# Antibody replacements at a helix-and-loop surface of a DUF1492 protein

The surface covered by this antibody Fv comprised helical segments and adjoining loops of a DUF1492 domain-containing protein from Ligilactobacillus saerimneri, where charged side chains lay among hydrophobic ones. All structures were computed, and each outcome reflected a prediction about the interface rather than a measured affinity.

Target sequence: MIPIDEKATIKKARQFLANDFQQFKALALSRYNMPSGMPSLVAVSGGAVDTVEKRQVAGVDAVAVVDAVRDTLGKMRPDNAKLIELKYINGVRVVDIACRIGYSERGTYKLINQALLEFGMLYGLIVWG

Starting Fv: VH: QVQLKESGPGLVAPSQSLSITCTVSGFSDTPYNDNWVRQPPGKGLEWLGMINDDGETLYNSALKSRLSISKDNSKSQVFLKMNSLHTDDTARYYCARYRGLSRAYWGQGTTLTVSS VL: DIQMTQSPASLSASVGETVTITCRASGNIDNELAWYQQKQGKSPQLLVYYASRLADGVPSRFSGSGSGTQYSLKINSLQPEDFGSYYCQHGFIAPGTFGGGTKLEIK

Predicted structure:
């Protein structure tokens, strides 16, 4: 039985949430802000124009990623999910999270890392040792 | 499981100083902070202050000049000291440990009476 | 310091009823509010943190809501063990100013 590499799993989850997820979130949002004259791009596959089709394929993937993150947060312990939400959904700086929750910055990083580990395990970012 | 127990002098004269010790057992590696709260007889809760896992403190601003919170990690103890006691400081004093975001552990409290 | 005004001060209700307790902050606290339950002669117990998140082991009949300066604790289908005092507190889960309390009594 191969143990989980917790440190690497945390790193992978952090990189995903800090970078890839933010890009998918922005891409999913831009899909809903299409110029006037286009029909609603609510999660409907396919499209009549070349540019819309490419954005819909990427936007569908981006919406699917956003939905998968939301679903993962729903499976997590509520306190861990809240930490991910504060840092990676709402963009609150760790120094401000620490102040709000009454822990040191070092303690807050430990709590966030525990949340990142759970996220990585449930989302499918496990690194095996 | 985390358990907290307060111990203090019970009865103290006005103008003297209070020292209460909170002893914590069942400790884990999860980050925590420790808080002191008091409750005068028949009245509500009043937060006094806290000490976090790095020893940083924060105090109720109305009482800050009279309060000191410290800890001894080797003995798993947290200390509350309060100077210049008044009869109005008569209350039940609680310590509480918060662990993570969703867990709080409270002691049973210890009663302090400030009287001649 | 932010002041917390809690209402009502006391409330009578029957088992099975739904009750709502409110807490108003003197300024915007951005959901940094906790709810505590204290049964007579016992220590306080954390119920809700960050305005709406249930603490570990708290039954789902409790729910917190609100934003800005106005917050509520709702208790659905009251059980005999729910009677006691309730306090709001400014803070995510860590302490600050408490509200004055609400005593919930059996009718």

HC and LC denote the antibody's heavy and light chains, each numbered sequentially. Initially, the HC loops lay against target G102, Y103 and S104 and the following helix, with CDR-H3 also reaching target D79, while acidic CDR-L1 residues paired with target R100. Each trial was compared with the working design, the best obtained up to that point.

## Trial 1: HC Y98E/LC D30Y

The HC Y98E/LC D30Y variant was predicted to bind less tightly than the working design and was set aside. In CDR-H3, HC Y98 had made a backbone hydrogen bond to target Y103, which glutamate only grazed. In CDR-L1, tyrosine gave up the salt bridge from LC D30 to target R100 and found no lasting partner. The bridge from LC E32 to that arginine also disappeared. Either replacement could have been responsible.

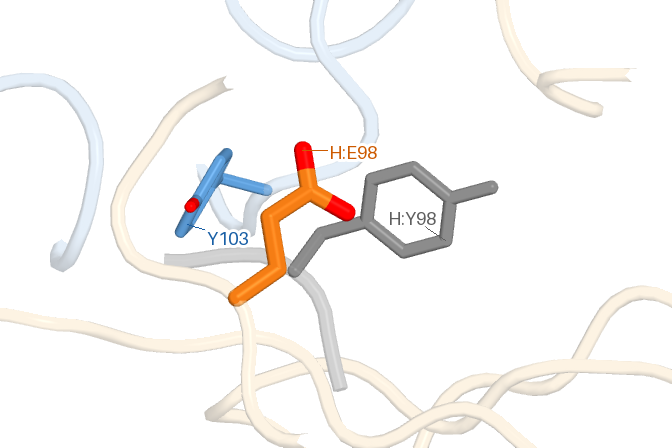
HC Y98E beside target Y103, with the old side chain in gray, the new in orange and target residues in blue. Only one of the repeated predictions is pictured each time, with dashes for its possible hydrogen bonds; some don't hold up in repeat predictions, and the text doesn't count them.

## Trial 2: HC N33L/R99Y

With HC N33L/R99Y, predicted binding rose, and both replacements entered the working design. In CDR-H1, leucine exchanged a hydrogen bond to the target G102 backbone for packing against G102 and Y103. HC N52 took over bonding to that backbone, and HC D53 gained bonds to the backbone of target S104 and G107. Position 99 in CDR-H3 remained marginal to target Y103. Nonpolar cover for the target loop was a plausible explanation, although neither replacement was isolated.

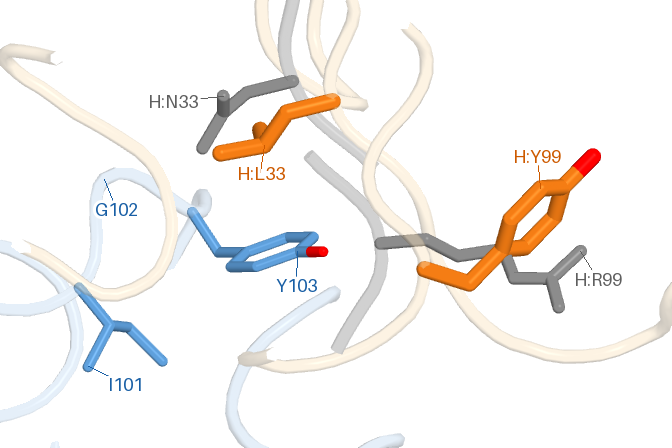
HC N33L/R99Y with target I101, G102 and Y103.

## Trial 3: HC P31R/Y98Q

For HC P31R/Y98Q, the model indicated a much weaker interface, and the pair was discarded. HC P31 in CDR-H1 had packed against target Y103, K110 and L111, and both replaced residues had hydrogen-bonded to Y103 through their backbones. The variant could not be placed reliably. Exchanging a compact, rigid proline for a long cation near target K110 may have been costly, but the glutamine could also have contributed.

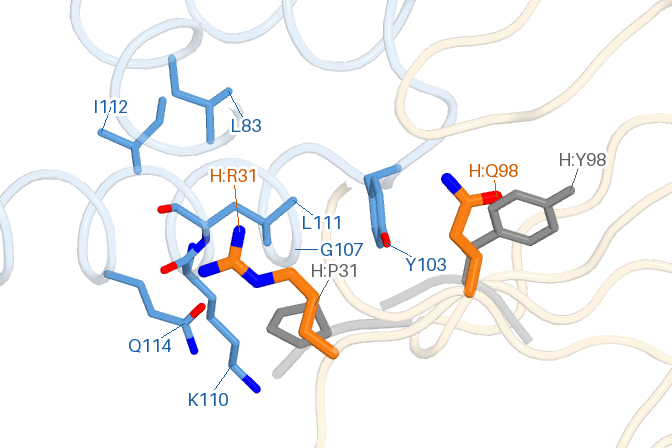
HC P31R/Y98Q laid onto the earlier design's pose, near target Y103, G107, K110 and L111.

## Trial 4: HC D53H/G100W

When HC D53H/G100W was modeled, the complex was severely destabilized, so the working design stood. HC D53 in CDR-H2 had hydrogen-bonded to target S104 and the backbone of S104 and G107, while HC G100 in CDR-H3 had bonded to target Y103. No dependable pose emerged. Histidine might have disrupted the polar network, or tryptophan might have been too large.

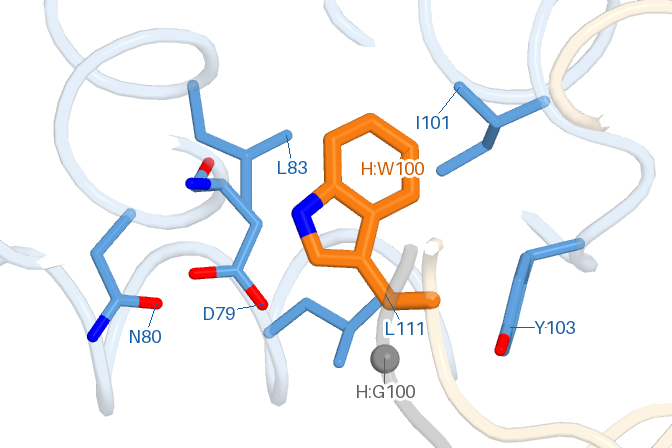
HC G100W among target D79, L83, I101, Y103 and L111.

## Trial 5: HC D53N/Y98S

The HC D53N/Y98S variant was expected to bind far more weakly and was not retained. Its pose was too uncertain to show what became of the bonds to target Y103, S104 and G107. Asparagine preserves the size of aspartate but lacks its charge, which generally suits the exposed backbone amides at the start of a helix. That possible loss could not be separated from removal of the HC Y98 ring.

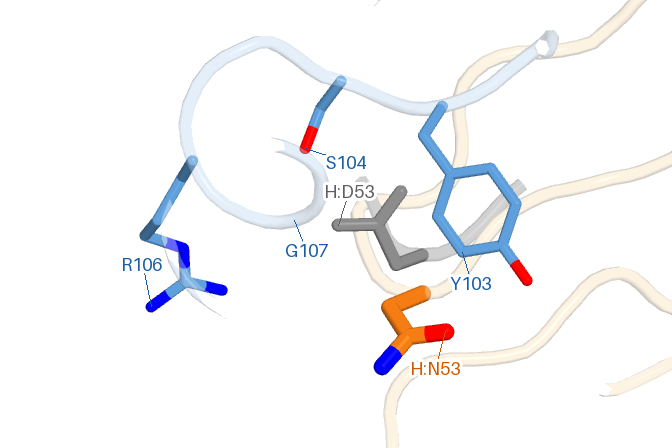
HC D53N with target Y103, S104, R106 and G107.

## Trial 6: HC G100F

On its own, HC G100F gave a variant predicted to bind less tightly, and glycine was kept. Phenylalanine preserved the backbone bond to target Y103 and added packing against target D79, L83 and L111. However, HC L33 lost contact with target G102, and HC L101 with target L83 and I101. The rigid ring may have fitted this space only at its neighbors' expense.

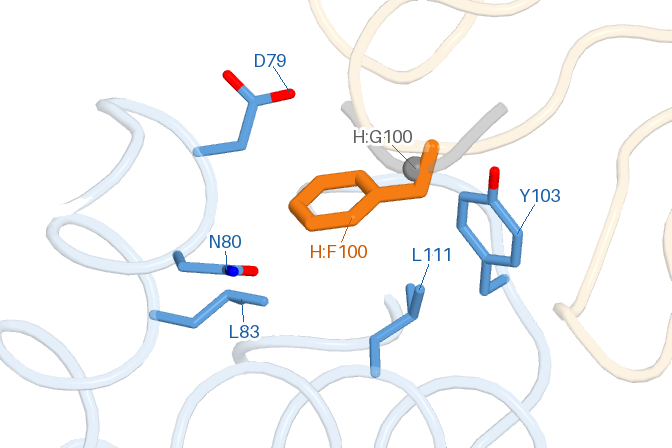
HC G100F with target D79, N80, L83, Y103 and L111.

## Trial 7: HC G100M

Given HC G100M, computed binding rose, and methionine joined the working design. It kept the backbone bond to target Y103 and packed against target D79, L83, Y103 and L111. HC L101 again surrendered packing, but HC L33 held its contacts. A flexible, unbranched chain apparently filled the largely hydrophobic space that glycine left empty, with less disturbance than a ring.

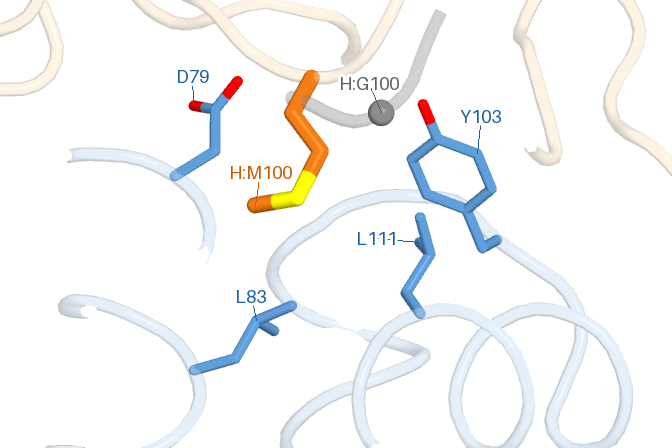
HC G100M with target D79, L83, Y103 and L111.

## Trial 8: HC S102D/LC R53L

With HC S102D/LC R53L, the modeled interface weakened sharply, and neither replacement was adopted. HC S102 in CDR-H3 had hydrogen-bonded to target D79 through side chain and backbone. Aspartate formed a salt bridge with target R77 but lost those bonds and placed a like charge beside D79. Distant bonds from HC D29 and D53 were also lost. In CDR-L2, leucine packed on target P78 as arginine had, leaving the aspartate as the likelier, though unproven, cause.

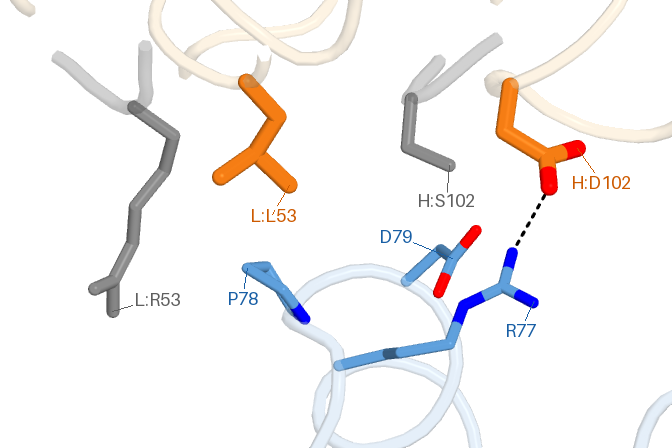
HC S102D/LC R53L with target R77, P78 and D79.

## Trial 9: LC Y50S

When LC Y50S was modeled, the complex was destabilized, and tyrosine was retained. This CDR-L2 residue had lain across target P78, D79 and K82 and hydrogen-bonded to D79. Serine made no persistent contact, and the salt bridge between LC E32 and target K82 lapsed. A hydroxyl evidently needed the ring's reach and surface to be useful here.

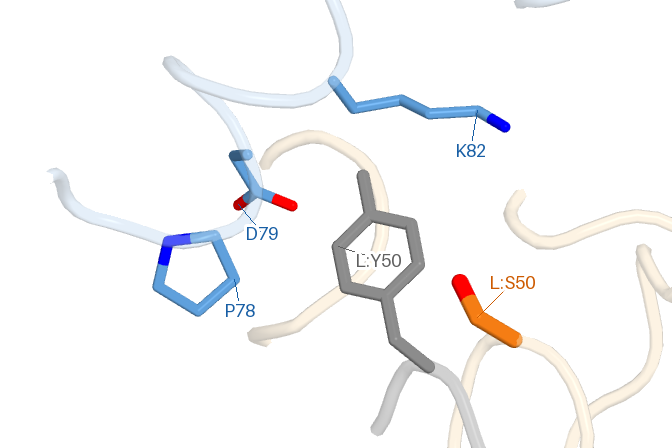
LC Y50S with target P78, D79 and K82.

## Trial 10: HC L101R

The HC L101R variant was expected to bind about as tightly as the working design, which remained unchanged. Arginine kept this CDR-H3 position's backbone bond to target D79 and added a bond to the target R100 backbone. Meanwhile, LC E32 lost its bridge to target K82, and LC F92 its packing on target I101. Gains and losses seemed to cancel.

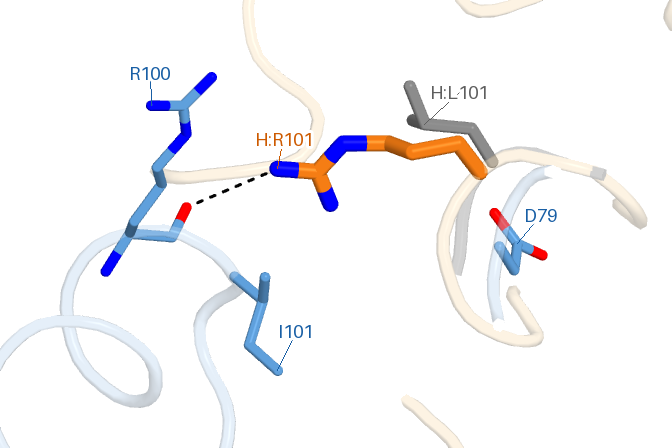
HC L101R with target D79, R100 and I101.

## Trial 11: LC F92Y

By itself, LC F92Y left predicted binding about as tight as before and was not carried forward. The CDR-L3 ring moved its packing from target I101 to R100, and the loop gained backbone bonds to that arginine. LC D30 lost its salt bridge to the same residue, and LC Y50 its packing on target K82, suggesting an even exchange.

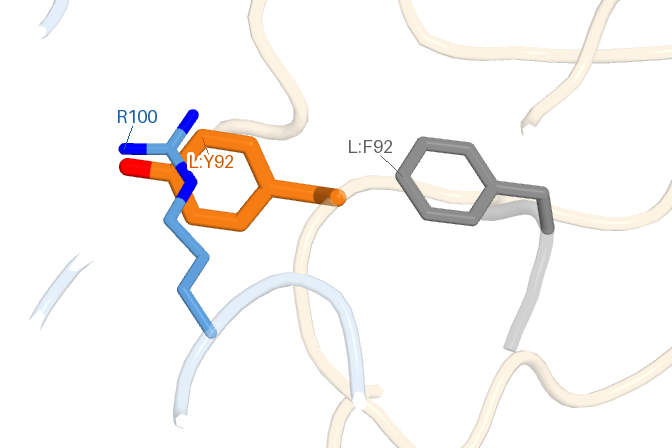
LC F92Y beside target R100, with the old binder laid onto the new pose.

## Trial 12: HC N52R/LC F92Y

With HC N52R/LC F92Y, predicted binding dropped, and the pair was rejected. In CDR-H2, arginine lay along target G102, Y103 and S104 without the asparagine's bond to the G102 backbone. LC Y92 again packed on target R100, while HC L101 and S102 lost their backbone bonds to target D79. Because F92Y alone had been neutral, the arginine was implicated, perhaps being too long for this close approach.

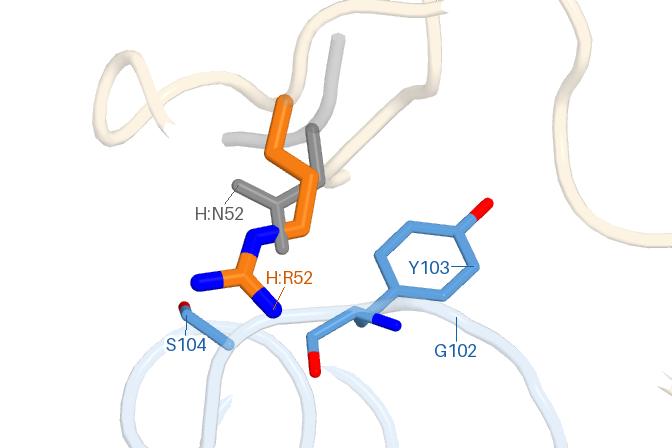
HC N52R with target G102, Y103 and S104.

## Trial 13: HC S102D/LC Y49H

For HC S102D/LC Y49H, the model again indicated a much weaker interface, and the working design was kept. HC S102 had bonded to target D79, and the framework residue LC Y49 had packed on target P78. The variant had no trustworthy pose. The recurrence of S102D supported repulsion from target D79 as an explanation, although histidine's share remained unknown.

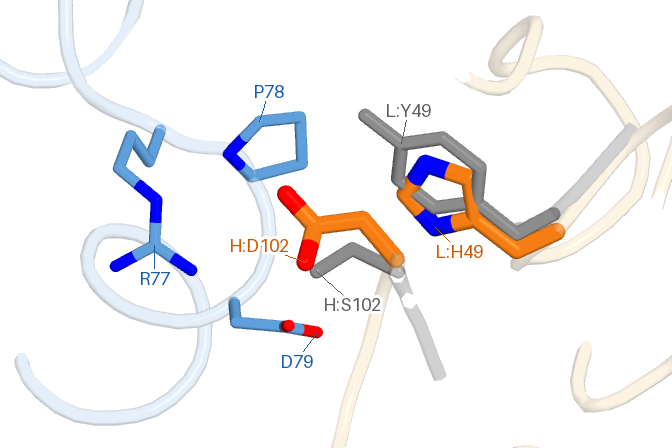
HC S102D/LC Y49H laid onto the earlier design's pose, near target R77, P78 and D79.

## Trial 14: HC Y32F/L33I

When HC Y32F/L33I was modeled, the complex was essentially unaffected, and the pair was not adopted. In CDR-H1, either aromatic residue at position 32 only brushed target Y103, and isoleucine covered target G102 and Y103 as leucine had. The hydroxyl and the exact branching appeared to matter little.

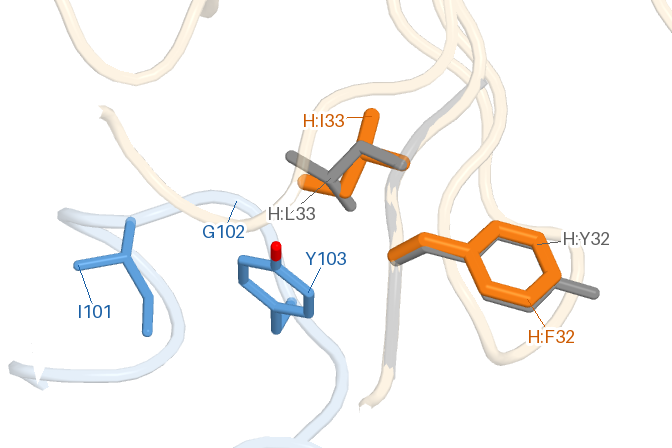
HC Y32F/L33I with target I101, G102 and Y103.

## Trial 15: HC L101R/LC R53N

The HC L101R/LC R53N variant was expected to bind more tightly and became the working design. HC R101 kept the backbone bond to target D79 and now bonded to the backbone of both target R100 and I101. LC N53 packed on target P78, as arginine had. Since L101R alone had been neutral, R53N probably contributed, independently or in combination, but its own contacts did not explain how.

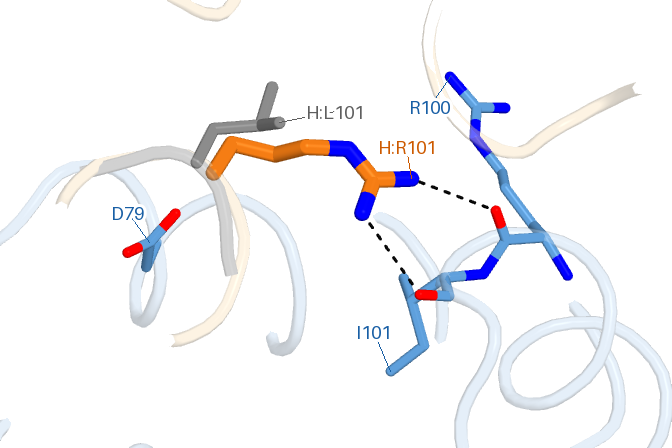
HC L101R with target D79, R100 and I101.

## The resulting interface

The best design carried HC N33L/R99Y/G100M/L101R and LC R53N. Its interface was modeled with confidence, and its predicted binding was far better than that of the starting Fv.

Final Fv: VH: QVQLKESGPGLVAPSQSLSITCTVSGFSDTPYLDNWVRQPPGKGLEWLGMINDDGETLYNSALKSRLSISKDNSKSQVFLKMNSLHTDDTARYYCARYYMRSRAYWGQGTTLTVSS VL: DIQMTQSPASLSASVGETVTITCRASGNIDNELAWYQQKQGKSPQLLVYYASNLADGVPSRFSGSGSGTQYSLKINSLQPEDFGSYYCQHGFIAPGTFGGGTKLEIK

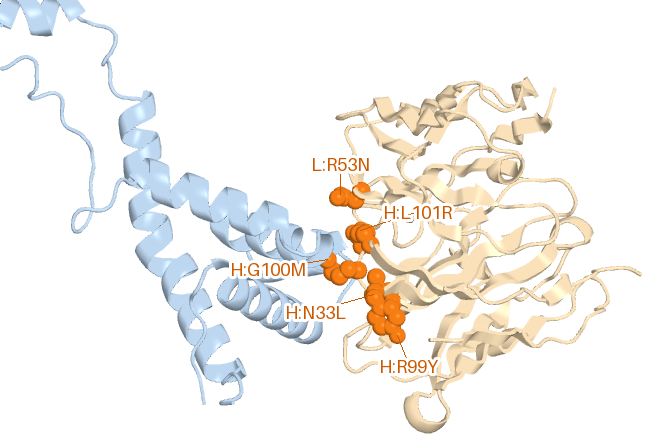
The whole complex, with the target in pale blue, the binder in pale orange and side chains differing from the start as orange spheres.

The predictions favored close cover of the target loop around Y103, with an aliphatic residue at HC 33, a short polar one at HC 52, and flexible methionine at HC 100 reaching target L83 and L111. Around target D79, they favored serine at HC 102 and tyrosine at LC 50. Arginine at HC 101, bonding to target backbone, helped only alongside LC N53. HC P31, D53 and Y98 and the acidic LC D30 facing target R100 seemed worth preserving, although each was replaced only in combination. The predictions argued against large rings at HC 100, a small side chain at LC 50 and, less directly, arginine at HC 52 or a negative charge beside target D79.